# Fitting a nanobody to a DUF2524 family protein

A phenylalanine ended the chain of the target, a DUF2524 family protein from Bacillaceae, placing an aromatic ring beside an acidic glutamate. The binding site included this tail, neighboring helical surfaces and a loop.

Target sequence: MATRASVDDHIHRAEEVLTFAEKQLNESKKQEHYNEEGYSQAQLELEKLAYDLDTLMQSGNQQQKEQVYRIQLQVRQLQQHMILNEF

Starting nanobody (VHH) sequence: QVQLVETGGGLVQAGGSLRLSCAASGNTEGISAMGWFRQAPGKQRELVAAITNFGITAYADSVKGRFTISRDNTKGSVYLQMNSLKPEDTAVYYCAATRRGDGGERIHYWGRGTQVTVSS

Computed backbone of the complex, before any changes:
């Protein structure tokens, strides 16, 4: 069950996942021998996060819902960037 | 090294469906992602849909809910089911694949493309 405190915890974890994935994307662009395991893990974490955020949108106050929505947009954009970076 | 061959293109009426197939052959070990791009005359090539070897997908906003990408890892094939086609979907559709070389560099492969034409 998602309480206000629980929604805030999920938002903080989402920001950690986004930070991790952005790091993996940026490192992939800079290095010839980049760690493919970390990159793939970031993609999996983003997919799990996207699923969790869909559920979370039904919880929290209006401010928290707006935060979750903004995070959903960031996740979608980063997922597309990471897939495009594969090409 | 890697050859990509697209099939399934053609002429279809608006509202209709087509299924594109892309067969990969040659040195296909290590391909990490495959996808479909399209290019209409006078426009830049754009992503339509892509799928990673872990099954993570991305779609262009213009095709979400209408197109579905899938991959058969056993055969190294990728498919694009295109439903509810619109005239603006008219383009040459290219299959693409990517892998990492021994030095970590990205290596890209592109098919020759298949024409999709959607009439009113």
């Amino acid at each position: 069950m998602a309480t206000r405190a629980s929604v805030d915890d999920h938002i903080h974890r989402a920001e950690e996942v986004l930070t991790f994935a952005e790091k993996q994307l940026n490192e992939s662009k800079k290095q010839e021998h980049y760690n493919e395991e970390g990159y793939s893990q970031a993609q999996l974490e983003l997919e799990k996060l996207a699923y969790d955020l869909d559920t979370l949108m039904q919880s929290g106050n209006q401010q928290q819902k707006e935060q979750v929505y903004r995070i959903q947009l960031q996740v979608r954009q980063l997922q597309q960037h990471m897939i495009l970076n594969e090409f | 090294q890697v050859q990509l061959v697209e099939t399934g293109g053609g002429l279809v009426q608006a509202g209709g469906s087509l299924r594109l197939s892309c067969a990969a052959s040659g040195n296909t070990e290590g391909i990490s992602a495959m996808g479909w791009f399209r290019q209409a005359p006078g426009k830049q090539r754009e992503l339509v849909a892509a799928i990673t070897n872990f099954g993570i997908t991305a779609y262009a906003d213009s095709v979400k809910g209408r197109f579905t990408i899938s991959r058969d890892n056993t055969k190294g094939s990728v498919y694009l089911q295109m439903n509810s086609l619109k005239p603006e979907d008219t383009a040459v559709y290219y299959c693409a694949a990517t892998r990492r070389g021994d030095g970590g560099e990205r290596i890209h492969y592109w098919g020759r493309g298949t024409q999709v034409t959607v009439s009113s």

Residues were numbered sequentially along each chain, without an antibody numbering scheme. All structures and shifts in binding were computed predictions, and none was checked by experiment.

In the starting model, binder Ala33, Phe37, Ala96, Thr98 and His108 surrounded the target's terminal Phe87. Of the three binding loops, CDR1 met the tail, CDR2 lay against the helices, and CDR3 reached from the tail to the target's loop. Each candidate carried substitutions in the binder and was compared with its parent, the best design up to that point.

## Candidate 1

Glycine 35 to tyrosine, with glycine 103 to proline, was predicted to be deleterious. In the parent, Gly35 grazed target Phe87, and Gly103 grazed target Glu32 and His33. The candidate could not be placed reliably on the target. Tyrosine may have crowded the terminal ring, or proline may have distorted CDR3.

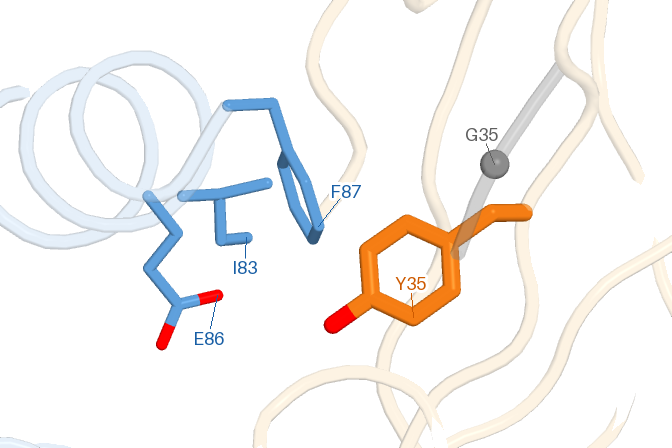
Glycine 35 to tyrosine near target Ile83, Glu86 and Phe87, with the old residue gray, the new orange and the target's blue. Only one of the repeated predictions is pictured each time, with dashes for its possible hydrogen bonds; a bond that most other predictions lack is treated as absent in the text.

## Candidate 2

Isoleucine 56 to valine was predicted to be neutral and, like every neutral change, was not carried forward. The shorter CDR2 side chain moved from target Gln43 and Leu44 to Glu47 and Ile83. Binder Thr52 also settled against target Ile83, while binder Phe37 left target Leu84, suggesting a roughly even exchange of packing.

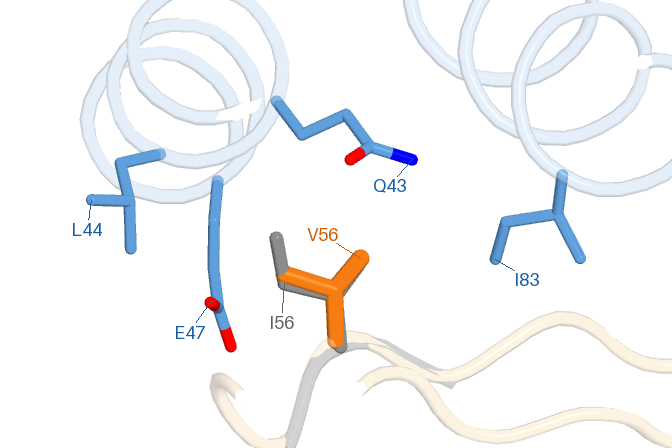
Isoleucine 56 to valine among target Gln43, Leu44, Glu47 and Ile83.

## Candidate 3

Methionine 34 to valine and glutamate 105 to histidine together were expected to neither help nor hurt. Position 34 in CDR1 only brushed target Phe87 with either side chain, and position 105 in CDR3 never held a steady contact. Both appeared peripheral to the interface.

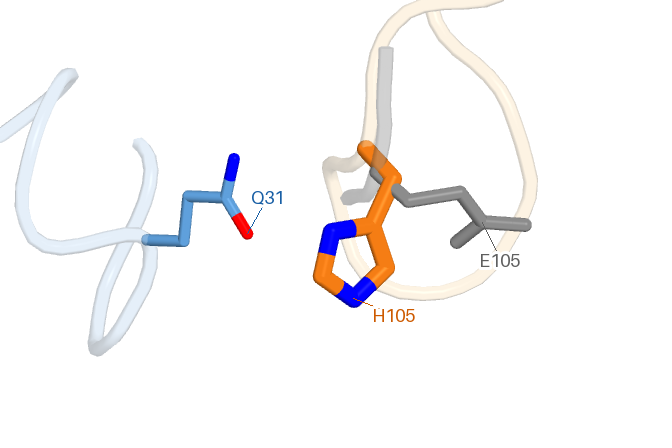
Glutamate 105 to histidine, shown with target Gln31.

## Candidate 4

Glycine 103 to lysine left predicted binding about the same. The glycine had skimmed target Glu32 and His33, and the lysine merely skimmed target Gln31. Its positive charge apparently found no firm partner along this edge of the site.

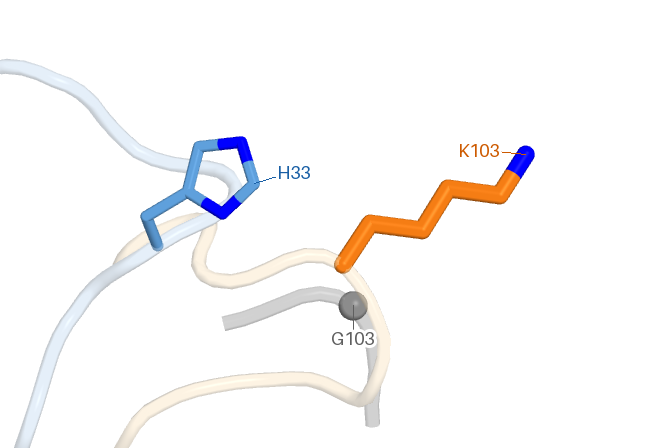
Glycine 103 to lysine, shown with target His33.

## Candidate 5

Pairing alanine 33 to glutamate with glycine 104 to proline brought a predicted loss. Ala33 had rested against target Glu86 and Phe87, and Gly104 had shared a backbone hydrogen bond with target Glu32. No dependable model of the new complex emerged. Either substitution could have been responsible, since glutamate would face an acidic tail and proline lacks a backbone amide hydrogen.

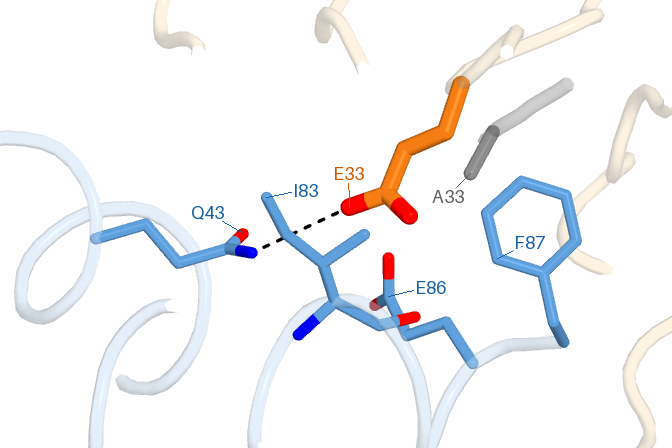
Alanine 33 to glutamate near target Gln43, Ile83, Glu86 and Phe87.

## Candidate 6

Alanine 33 to valine was predicted to be neutral. Valine preserved the packing against target Glu86 and Phe87, so a little more nonpolar bulk seemed tolerable. Nearby, binder Arg100 gained a salt bridge to target Glu86, while binder Thr98 lost its packing with target Phe87.

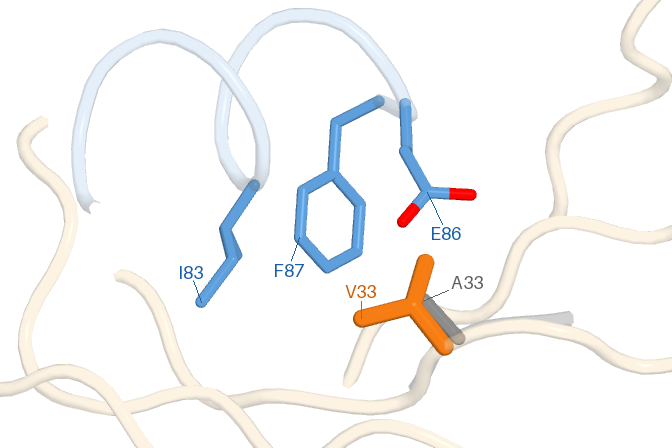
Alanine 33 to valine beside target Ile83, Glu86 and Phe87.

## Candidate 7

Isoleucine 56 to methionine, combined with threonine 98 to tyrosine, was expected to hurt. Ile56 had covered target Gln43 and Leu44. Thr98, in CDR3, had hydrogen-bonded to the backbone of target Glu86 and nestled against that residue and Phe87. The new binding arrangement was uncertain, so crowding of the tail by tyrosine remained only a possibility.

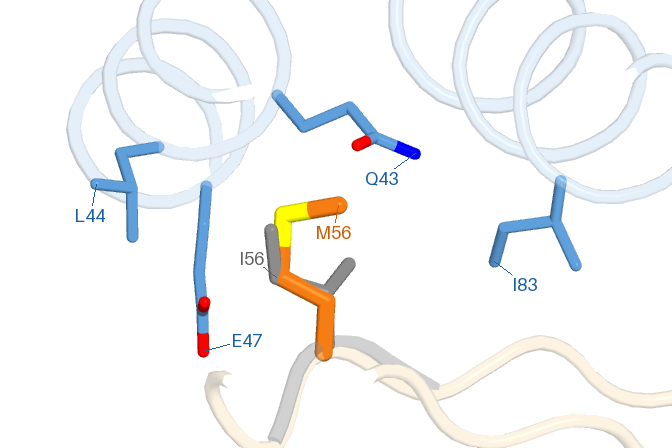
Isoleucine 56 to methionine, overlaid on the parent's pose, with target Gln43, Leu44, Glu47 and Ile83.

## Candidate 8

Alanine 96 to glycine plus glycine 103 to alanine produced no clear predicted change. Removing the methyl group at 96 loosened its contact with target Phe87, and binder Thr98 also slipped off that ring. Ala103 lost glycine's faint contacts with the target loop. A new hydrogen bond from binder Arg100 to target Tyr34 may have compensated.

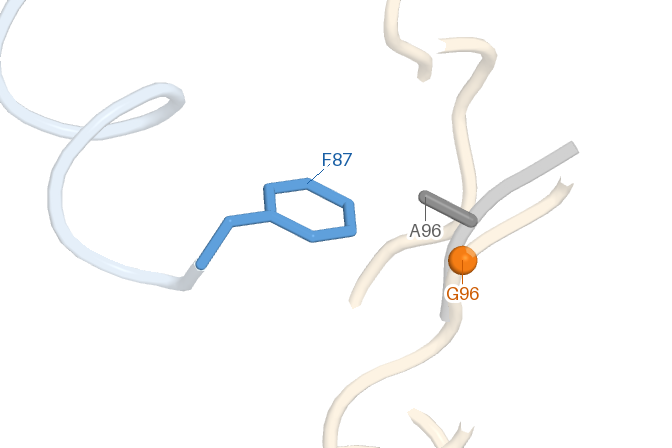
Alanine 96 to glycine beside target Phe87.

## Candidate 9

Arginine 106 to lysine was expected to make little difference. The CDR3 arginine had hydrogen-bonded to target Ser28 and the Asn85 backbone while lying along Asn85 and Glu86. Lysine kept only the backbone bond but added one to the target Asn85 side chain. Another long, positive hydrogen-bond donor thus seemed an adequate replacement.

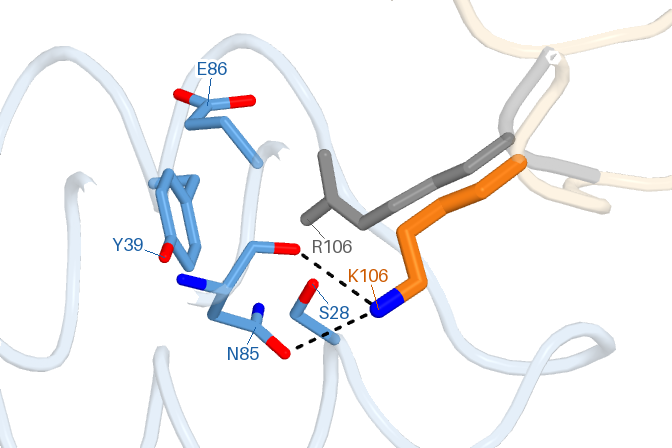
Arginine 106 to lysine among target Ser28, Tyr39, Asn85 and Glu86.

## Candidate 10

Threonine 52 to aspartate, with isoleucine 56 to valine, gave a large predicted gain, and this candidate became the parent. Thr52 had only grazed target Gln43 and Ile83, whereas Asp52 packed against Ile83. Position 56 shifted from target Gln43 and Leu44 to Gln79 and Ile83. Binder Phe54 left target Ser40 to cover the vacated pair, where leucine offered its ring a more hydrophobic partner. Binder Lys64 also no longer sat near the like charge of target Arg76.

Because the valine alone had been neutral, the aspartate probably drove the gain, either by itself or in cooperation with valine. It formed no salt bridge, which pointed toward better seating of CDR2 as a whole.

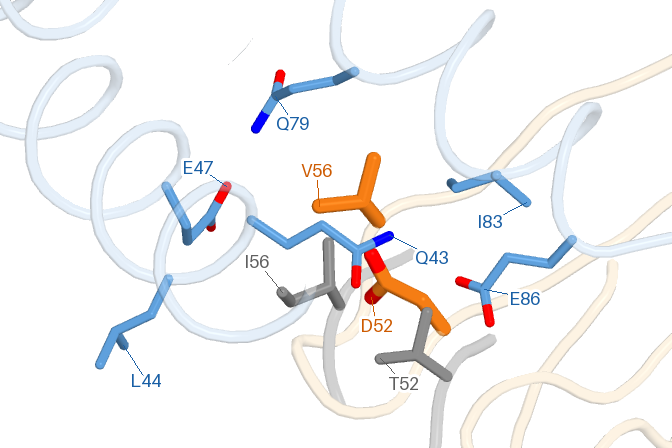
Threonine 52 to aspartate and isoleucine 56 to valine, with target Gln43, Leu44, Gln79 and Ile83.

## Candidate 11

Alanine 33 to glycine was predicted to weaken binding. Packing against target Glu86 and Phe87 dwindled to a faint contact with the ring, and new polar contacts from binder Arg100 did not make up for it. Since valine had been tolerated earlier, this position seemed to need at least a methyl group.

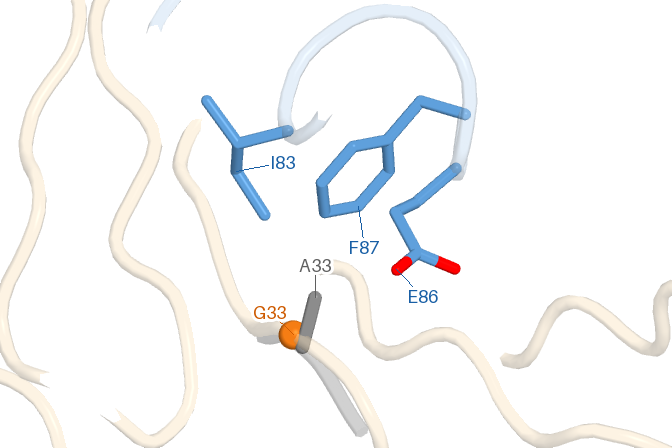
Alanine 33 to glycine beside target Ile83, Glu86 and Phe87.

## Candidate 12

Alanine 50 to valine together with arginine 106 to threonine was predicted to be deleterious. In CDR2, Val50 kept alanine's contact with target Phe87 and added Ile83, which binder Val56 lost. Thr106 scarcely reached target Glu86 and gave up arginine's hydrogen bonds to target Ser28, Tyr34 and Asn85. That lost network was a plausible cause, although neither substitution was tested alone.

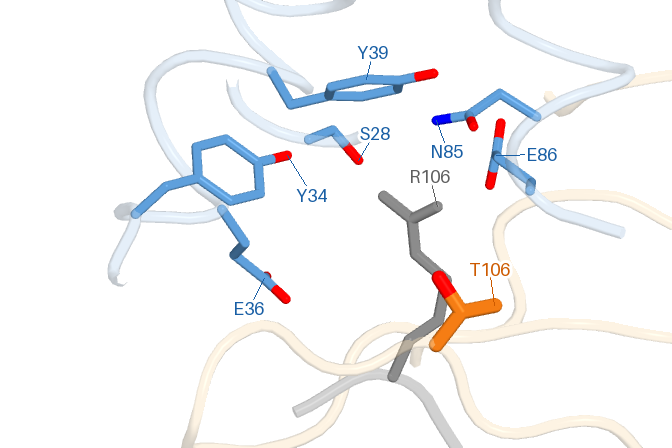
Arginine 106 to threonine, with target Ser28, Tyr34, Asn85 and Glu86.

## Candidate 13

For alanine 58 to glycine, the prediction was a large loss. The CDR2 alanine had pressed against target Gln80, whereas glycine only brushed target Gln80 and Ile83. So small a contact change hardly explained the size of the effect. Glycine's extra backbone freedom may also have loosened CDR2.

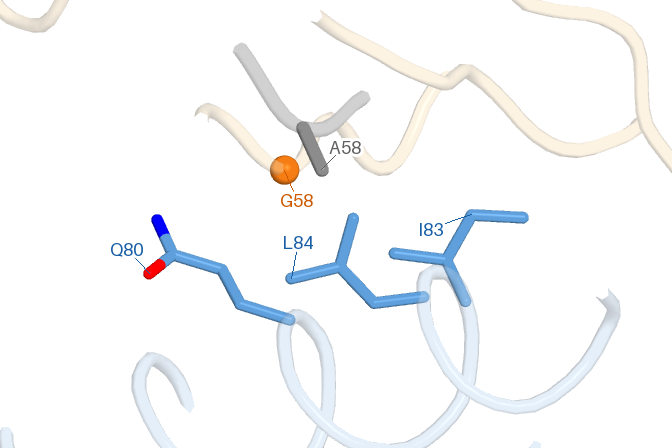
Alanine 58 to glycine near target Gln80, Ile83 and Leu84.

## Candidate 14

Aspartate 52 to threonine, with alanine 97 to aspartate, was expected to hurt badly. Position 52 still met target Ile83, but binder Phe54 lost target Gln43, partly undoing the rearrangement in candidate 10. Position 97 in CDR3 stayed in marginal contact with target Phe87. The result fitted a role for Asp52, though a charge at the base of CDR3 could also have disturbed the nanobody's fold.

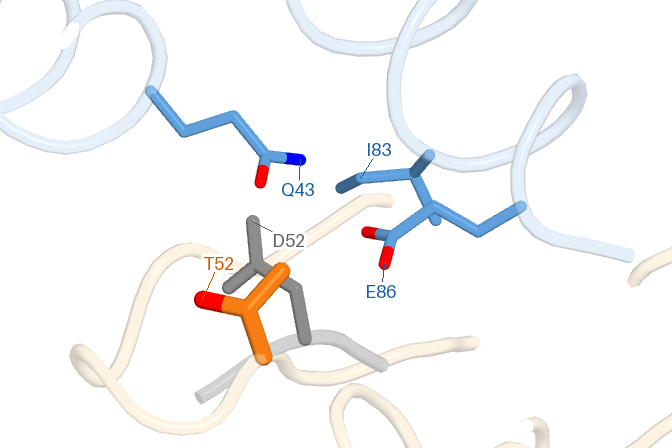
Aspartate 52 to threonine near target Gln43, Ile83 and Glu86.

## Candidate 15

Arginine 100 to histidine was predicted to be beneficial, making this candidate the parent. Both CDR3 side chains lay against target Glu36, and nothing changed elsewhere, so the contacts did not explain the gain. A compact ring may have been less costly to hold in place than a flexible arginine.

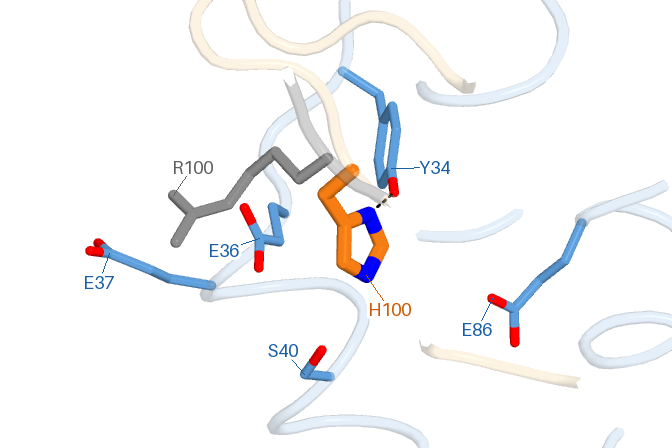
Arginine 100 to histidine, with target Tyr34, Glu36 and Glu86.

## Candidate 16

Alanine 58 to phenylalanine and glycine 104 to valine were jointly predicted to be neutral. Phe58 retained target Gln80 and reached Leu84, which binder Leu47 relinquished. Val104 exchanged a backbone hydrogen bond with target Tyr34 for packing against target Gln31 and Tyr34, and binder Gly103 lost its bond to target His33. Position 58 seemed to have room for a ring, but the added bulk largely traded one contact for another.

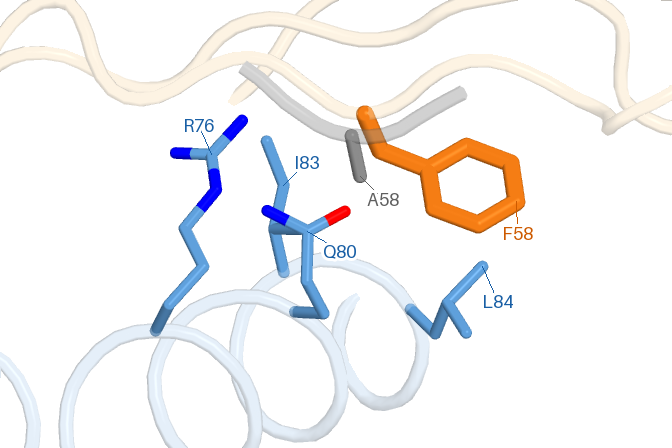
Alanine 58 to phenylalanine among target Arg76, Gln80, Ile83 and Leu84.

## Candidate 17

Alanine 33 to aspartate, with glycine 101 to threonine, was predicted to weaken binding greatly. Asp33 kept the tail contacts and added target Ile83, but brought a negative charge close to target Glu86. Position 101 had no steady contact before or after, yet nearby binder Gly103 and Gly104 lost their backbone bonds to target His33 and Tyr34. Charge repulsion, also suspected in candidate 5, and a reshaped CDR3 were both plausible causes.

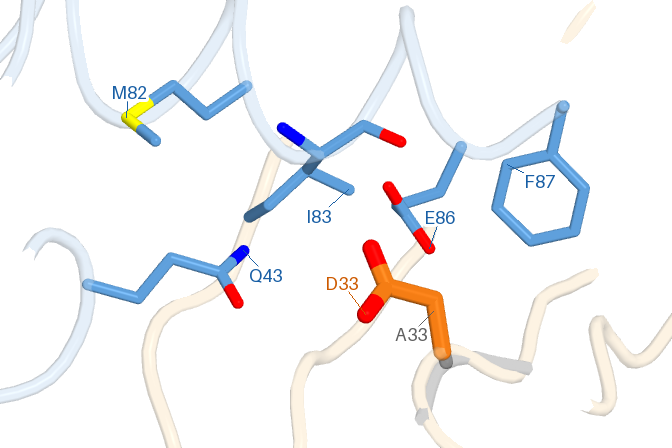
Alanine 33 to aspartate near target Ile83, Glu86 and Phe87.

## What the target wanted from a binder

The best design was candidate 15, which carried threonine 52 to aspartate, isoleucine 56 to valine and arginine 100 to histidine. It was predicted to bind far better than the starting nanobody, with moderate confidence in the modelled interface.

Final sequence: QVQLVETGGGLVQAGGSLRLSCAASGNTEGISAMGWFRQAPGKQRELVAAIDNFGVTAYADSVKGRFTISRDNTKGSVYLQMNSLKPEDTAVYYCAATRHGDGGERIHYWGRGTQVTVSS

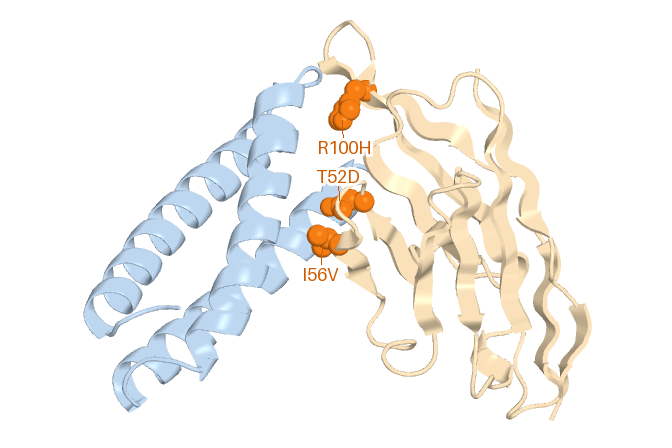
The final complex, with the target pale blue, the binder pale orange and the side chains that differ from the start as orange spheres.

At the tail, the predictions favored a largely nonpolar cradle for target Phe87, built from binder Ala33, Phe37, Ala50, Ala96, Thr98 and His108, with binder Ser32 hydrogen-bonding to target Glu86. Position 33 did best with a small nonpolar side chain, alanine or valine.

Along the helices, they favored binder Asp52 and Val56 together against target Ile83, with the binder's Phe54 ring over target Gln43 and Leu44. Binder position 58 needed at least a methyl group facing target Gln80.

In CDR3, they preferred histidine to arginine at position 100, beside target Glu36, and a long, positive hydrogen-bond donor at binder position 106. Binder Gly103 and Gly104 held the target loop through their backbones, although some replacements were tolerated.

The predictions argued most directly against glycine at binder positions 33 and 58. On the less certain evidence of paired substitutions, they also discouraged acidic residues at 33 or 97, tyrosine at 35 or 98, proline at 103 or 104, and a short side chain at 106.